A minibinder against the molybdopterin synthase catalytic subunit

The binder covered a patch of the bacterial molybdopterin synthase catalytic subunit where tryptophan-bearing strands, a loop tyrosine and a largely charged helix come together. Nothing was measured in the laboratory: all structures and binding effects were predicted by computation.

Target sequence: MMHLTRHRLEVADLLAEVQSAERGGTCVFLGTVRNDAGVTGIDYTAYEAMAVEEIERILAETHERWPDARVMLQHRLGLIPVGEASIAIAAAAPHRDAAFAACRHVIEAVKKRLPIWKKELRGDGSEQWVEAHDHR

Starting binder, 89 residues: MEEDEEELEFIKDLLADILEIPGELAVRRGMDPDEFFREFSEFIKSFDFDDDIDVEVERVEPNIIKLSVSLNGRKVSLEMVIDLEKNRR

Co-folded model of the target and the binder:
């Protein structure tokens, strides 16, 4: 499965990667584009090679902390209209506590560490880059 | 004009972020400095800046990348020290 795609995200594909008979708890996170302040879409740009490598590092860290959990993520790039998902994460573990914890760790790490930037588009045709990272 | 200065300051902050994150990752991974400069230069060319914004990428020392942004004839620069030889783990 590719971590970055320009196609609409399909949660079923992520579930197929993480679910098994041994993992009875599954957590899914979807980050969807909101319509804040007249936004009609968001255009996502990434330093793709580094983003892929950092995603793989985040997933490896997650596996070290929760060895019984399986986690997969995809981030969509390009123009994403309001209501569609920009990121999907699926985490499966034997029980729900690890599934929740692993999923939370991954989304927080993604928001802080990925070299991905977004530009908001509005109905009047205006565009604005947004400060992208939750760091400090 | 105040609007131009505010926009230029925002763009400078954005460029710092655009350079800082890949730079930190390159250091942590021990990337070859020549490889990082070539890849980052290609990335910044692909970045969709507004039409009135011109961004230049320059390697001023083996471990220093300079970004320059121009808006309406006004120019600001930032430099980032990237010490790729130091971070081996």
């Amino acid at each position: 499965m590719m971590h970055l795609t320009r196609h609409r995200l399909e949660v079923a594909d992520l579930l197929a990667e993480v679910q098994s008979a041994e993992r009875g708890g599954t957590c899914v996170f979807l980050g969807t584009v909101r319509n804040d302040a007249g936004v009609t879409g968001i255009d996502y740009t990434a330093y793709e090679a580094m983003a892929v490598e950092e995603i793989e590092r985040i997933l490896a860290e997650t596996h070290e902390r929760w060895p019984d959990a399986r986690v997969m993520l995809q981030h969509r790039l390009g123009l994403i209209p309001v209501g569609e998902a920009s990121i999907a994460i699926a985490a499966a573990a034997p029980h729900r506590d690890a599934a929740f914890a692993a999923c939370r760790h991954v989304i927080e790490a993604v928001k802080k560490r990925l070299p991905i930037w977004k530009k908001e588009l509005r109905g009047d045709g205006s565009e604005q880059w947004v400060e992208a990272h939750d760091h400090r | 004009m105040e609007e131009d200065e505010e926009e230029l300051e925002f763009i400078k902050d954005l460029l710092a972020d655009i350079l800082e994150i890949p730079g930190e990752l390159a250091v942590r991974r021990g990337m070859d400095p020549d490889e990082f400069f070539r890849e980052f230069s290609e990335f910044i060319k692909s970045f969709d800046f507004d039409d009135d914004i011109d961004v230049e990428v320059e390697r001023v020392e083996p471990n220093i990348i300079k970004l320059s942004v121009s808006l309406n004839g006004r120019k600001v620069s930032l430099e980032m020290v990237i010490d790729l030889e130091k971070n081996r783990r």

Initially, the binder's first helix ran from target Trp129, past Trp117 and Pro115, to Glu53 and Glu54. Its second helix covered target Thr45, Tyr47 and Met50. Each variant was built from and compared with the baseline, the best design so far, and its swaps were carried forward only if it became the new baseline. Swaps always refer to binder residues.

1. I21A, R29K and F43L were predicted to impair binding. In the baseline, binder Ile21 rested on target Pro115, Arg29 formed salt bridges with target Glu53 and Glu54, and Phe43 lay against target Tyr47 and Trp117. The variant could not be placed reliably, so its contacts were unknown.

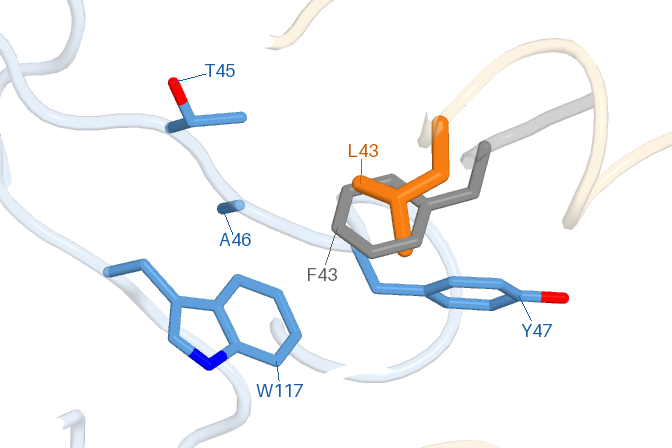
F43L, with the old side chain in gray, the new one in orange, and target Thr45, Ala46, Tyr47 and Trp117 in blue. Dashes in these pictures mark polar contacts in a single prediction; the text follows the consensus of the predictions, so the two can differ.

2. L14I with F43Y made the design far less likely to bind, by the model. Binder Leu14, on the first helix, had touched target Trp129, while Phe43, on the second, had met target Tyr47 and Trp117. No dependable complex emerged to show whether the altered branching or the added hydroxyl mattered.

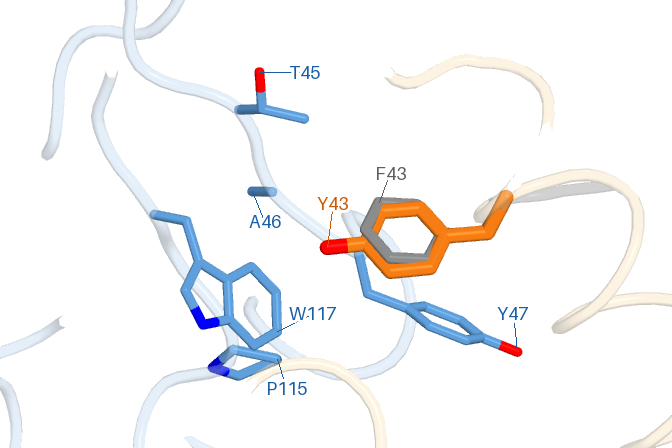
F43Y beside target Tyr47, Pro115 and Trp117.

3. L14R, E20P and I21L were expected to reduce affinity sharply. The binding geometry was uncertain. Binder Glu20 had only grazed target His135, but proline may have disrupted the first helix, and arginine put a charge where leucine had covered target Trp129.

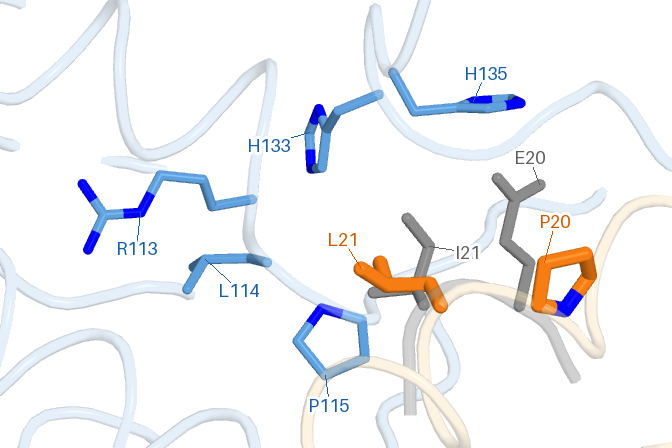
I21L and E20P near target Pro115, His133 and His135.

4. F43L and S46K were predicted to improve binding and entered the baseline. Binder Leu43 kept contact with target Tyr47 and Trp117 but gave up Thr45 and Ala46. Nearby on the second helix, Lys46 reached what serine had not: it lay against target Thr45, hydrogen-bonded to the Ala46 backbone and formed a salt bridge with Glu48. These links plausibly helped, although neither swap was tested alone.

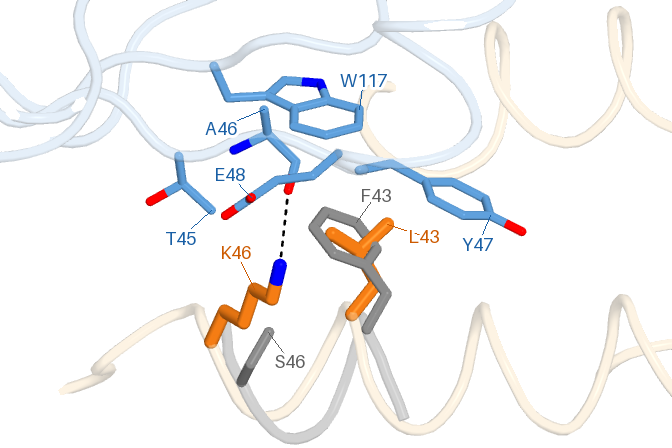
F43L and S46K with target Thr45, Ala46, Tyr47, Glu48 and Trp117.

5. For R29Y with L43S, the predicted effect was strongly negative. Binder Tyr29 hydrogen-bonded to target Glu54 but lacked arginine's salt bridges. Ser43 no longer reached target Trp117, and binder Glu39 lost hold of target Tyr47. A small polar side chain probably covered this aromatic surface poorly.

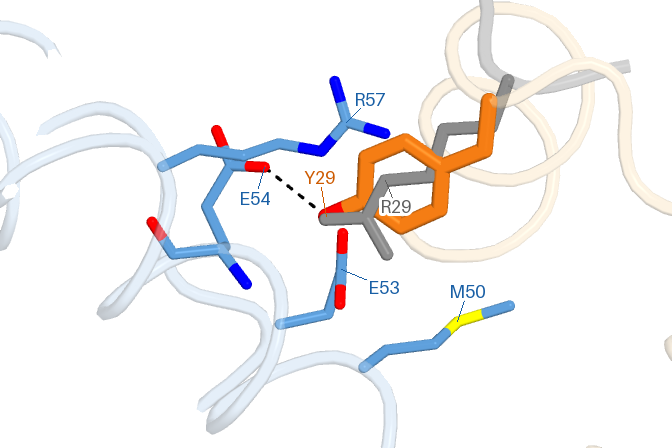
R29Y facing target Met50, Glu53, Glu54 and Arg57.

6. I18V, E39D and L43I left the binder less likely to bind, by the model. All three conservative replacements kept their partners, target Trp117, Tyr47 or both. However, binder Lys46 lost its bonds to target Ala46 and Glu48, suggesting that small changes in shape had disturbed a neighbour.

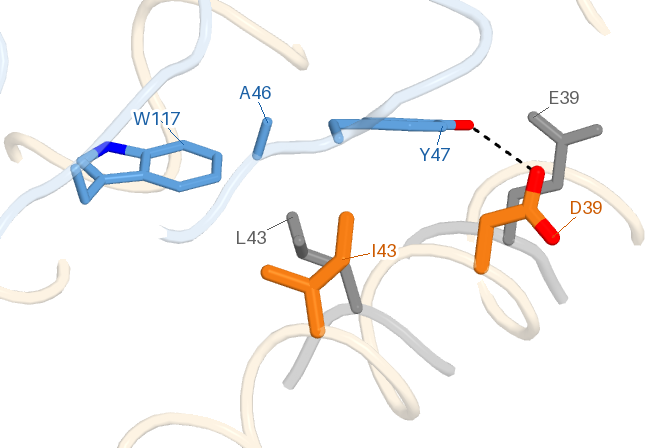
L43I and E39D beside target Ala46, Tyr47 and Trp117.

7. F10M and F47W were predicted to impair binding severely. Binder position 10 lost its faint contact with target Gln128 and Trp129. Binder Trp47 met the same target residues as phenylalanine had, Thr45, Trp117 and Trp129, but adjacent Lys46 lost target Thr45 and Ala46. The larger ring may have displaced it.

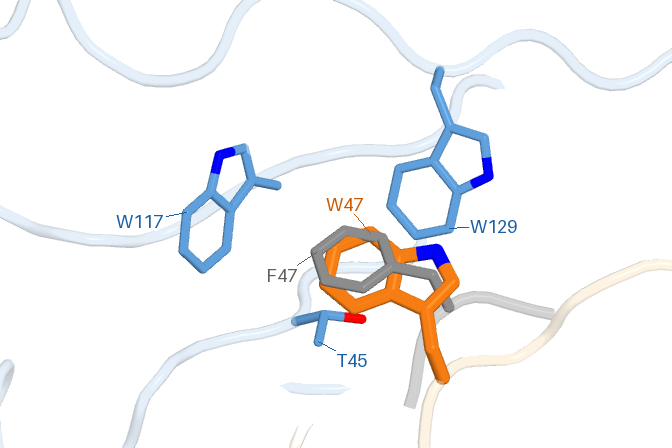
F47W among target Thr45, Trp117 and Trp129.

8. P22T, R29Q and V81T were expected to enhance affinity and were kept. Binder Thr22 exchanged target Pro115 for Met50, and removing proline may have steadied the first helix. Gln29 replaced salt bridges with hydrogen bonds to target Glu54 and the Met50 backbone, perhaps also relieving repulsion from target Arg57. Binder position 81, on a strand, stayed off the interface.

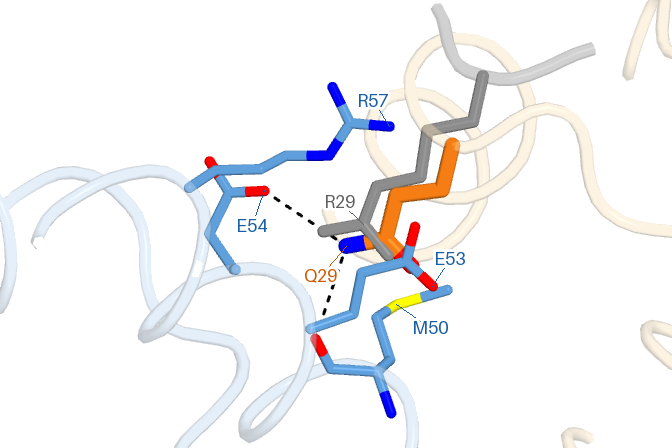
R29Q alongside target Met50, Glu53, Glu54 and Arg57.

9. L14I, L43Y and F49I had a large negative predicted effect. Binder Ile14 still touched target Trp129, and Tyr43 added target Ala46. In the binder loop, however, Ile49 lost phenylalanine's contact with target Trp129, while binder Phe36 and Glu39 stopped resting against target Tyr47. Poorer coverage of these rings may have outweighed the gains.

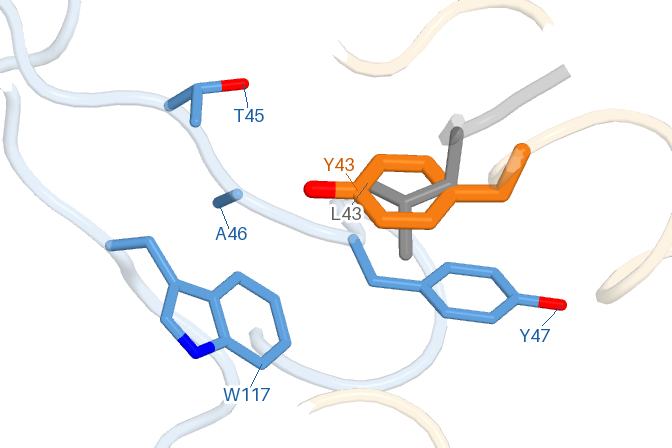
L43Y with target Thr45, Ala46, Tyr47 and Trp117.

10. With D17N and I21Q, the design was more likely to bind, by the model, and became the baseline. Binder position 17 gave up its hydrogen bond to target Trp117. One helical turn along, Gln21 bonded to both that tryptophan and the target Leu114 backbone. Its amide apparently satisfied polar groups that isoleucine could not.

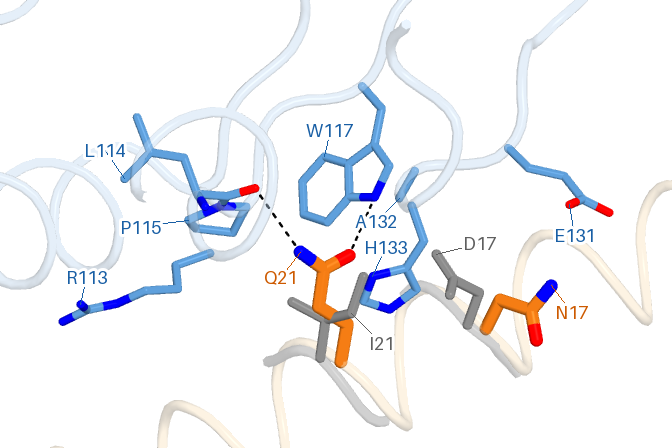
I21Q and D17N near target Leu114, Trp117, Glu131 and His133.

11. A26M, F36D and E39D were expected to reduce affinity greatly. No trustworthy placement was found. Binder Ala26 had only brushed target Met50, whereas Phe36 had covered target Tyr47 and Met50, and Glu39 had hydrogen-bonded to that tyrosine. Replacing a ring with a carboxylate probably suited this nonpolar patch badly.

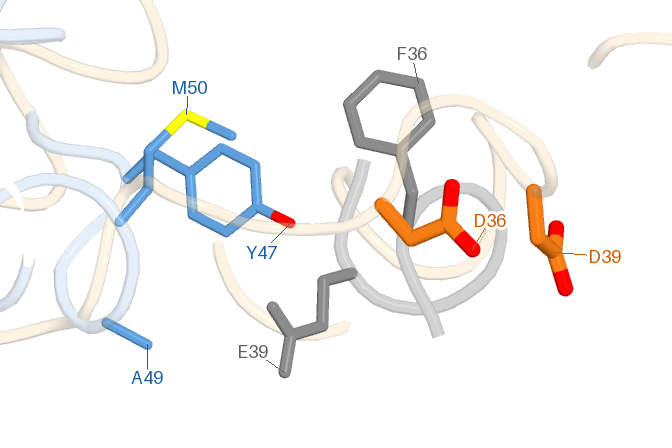
F36D and E39D, overlaid on the earlier design's pose, with target Tyr47, Ala49 and Met50.

12. The predicted effect of Q21F with Q29K was negative. Binder Phe21 spread over target Arg113, Leu114 and Pro115 but could not make glutamine's hydrogen bonds. Lys29 gained a salt bridge to target Glu53 while losing the bonds to Met50 and Glu54. Added bulk and charge seemed a poor exchange for the two amides.

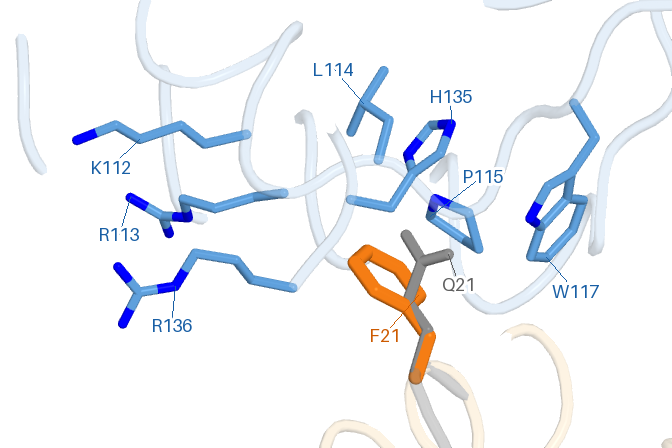
Q21F against target Arg113, Leu114, Pro115 and His135.

13. F10L and E39F made binding much less likely, by the model. Binder Leu10 lost a marginal contact with target Trp129. Phe39 lay against target Tyr47 and Ala49 without glutamate's hydrogen bond, and binder Lys46 lost its bond to the target Ala46 backbone. Those polar losses may have contributed.

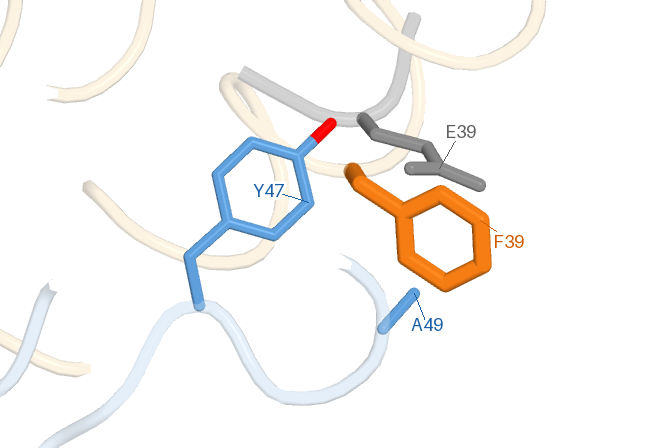
E39F next to target Tyr47 and Ala49.

14. L25A, F36L and D48P were predicted to impair binding substantially. Binder Ala25 fell short of target Pro115, Leu36 left target Tyr47 and Met50, and Pro48 lost the loop's salt bridge and backbone hydrogen bond to target Lys119. Binder Gln21 also lost its hydrogen bonds. New contacts elsewhere apparently did not compensate.

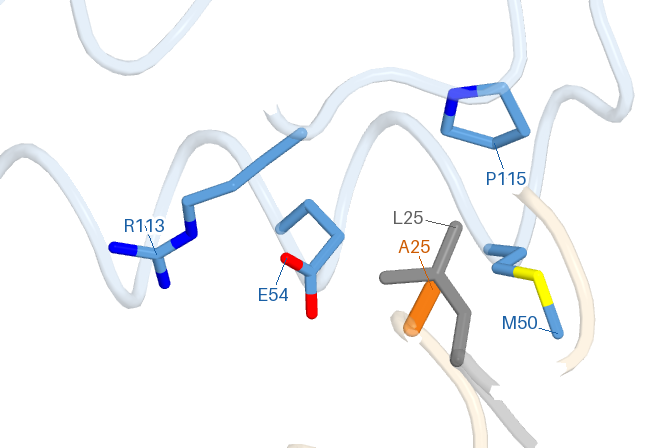
L25A among target Met50, Glu54, Arg113 and Pro115.

15. Q21E, R28Q and E39S were expected to reduce affinity. Binder Glu21, whose charged side chain cannot donate a hydrogen bond, lost the bonds to target Leu114 and Trp117. Gln28 gave up a salt bridge with target Glu54, and Ser39 touched target Tyr47 without bonding to it. Any of these losses could have mattered.

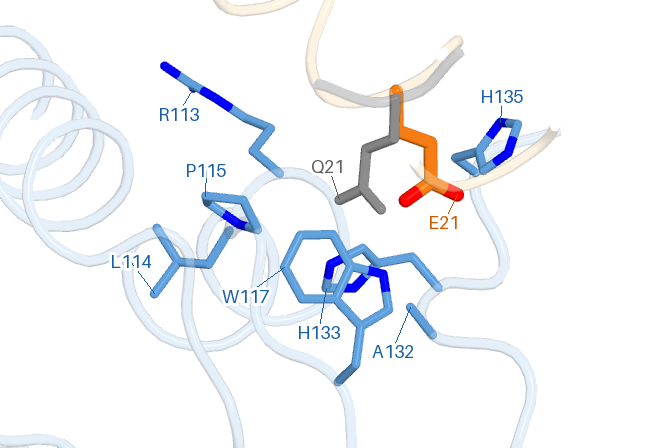
Q21E near target Leu114, Trp117 and His133.

16. E35V, F47M and R74K had a positive predicted effect and were retained. Binder Val35 only skimmed target Tyr47, as glutamate had, and position 74, on a strand, stayed off the interface. Met47 kept target Trp129 but lost Thr45 and Trp117, while binder Phe10 gained target Glu131. These contacts did not readily explain the improvement.

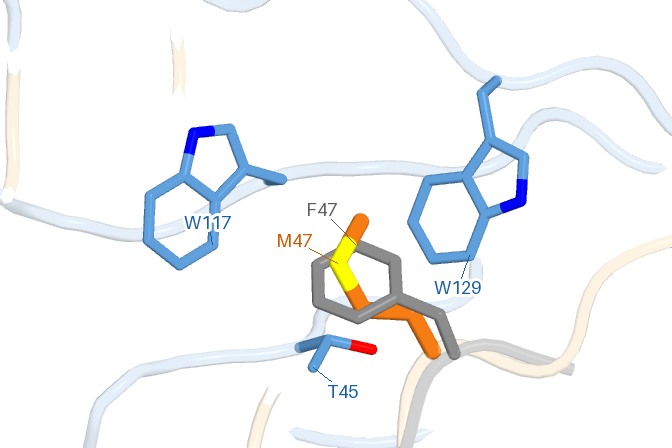
F47M beside target Thr45, Trp117 and Trp129.

Variant 16 was the best design overall, with a confidently modelled interface, and was far more likely to bind than the start, by the model. It carried D17N, I21Q, P22T, R29Q, E35V, F43L, S46K, F47M, R74K and V81T.

Final binder: MEEDEEELEFIKDLLANILEQTGELAVRQGMDPDVFFREFSELIKKMDFDDDIDVEVERVEPNIIKLSVSLNGKKVSLEMTIDLEKNRR

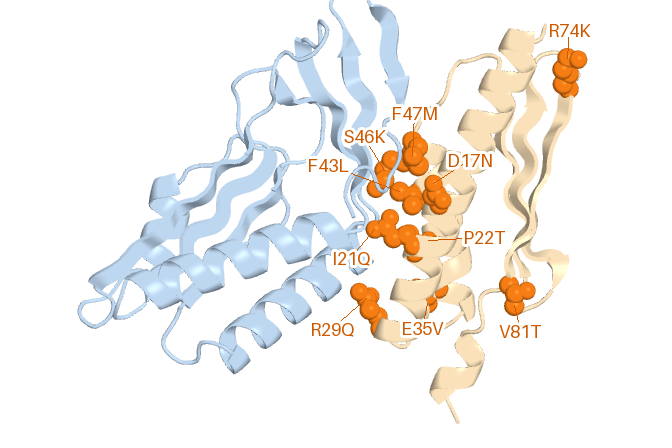
The final complex, with the target in pale blue, the binder in pale orange and side chains that differ from the start as orange spheres.

Because swaps always came in groups, preferences at single positions remained inferences. The predictions favored nonpolar cover for the target's rings and methionine: binder Phe10, Leu14, Met47 and Phe49 on target Trp129, binder Ile18 and Leu43 on target Trp117, and binder Leu25 and Phe36, joined by Thr22, across target Pro115, Met50 and Tyr47.

Around that core, they favored long polar side chains. These were glutamine at binder position 21 for target Leu114 and Trp117, glutamine at 29 for the mixed charges around target Glu54, glutamate at 39 for target Tyr47, and lysine at 46 for target Ala46 and Glu48. The predictions went against variants that shrank binder Leu25 or Phe36, replaced Glu39 or either glutamine, put tyrosine, serine or isoleucine at 43, enlarged 47 to tryptophan, or added proline to the first helix.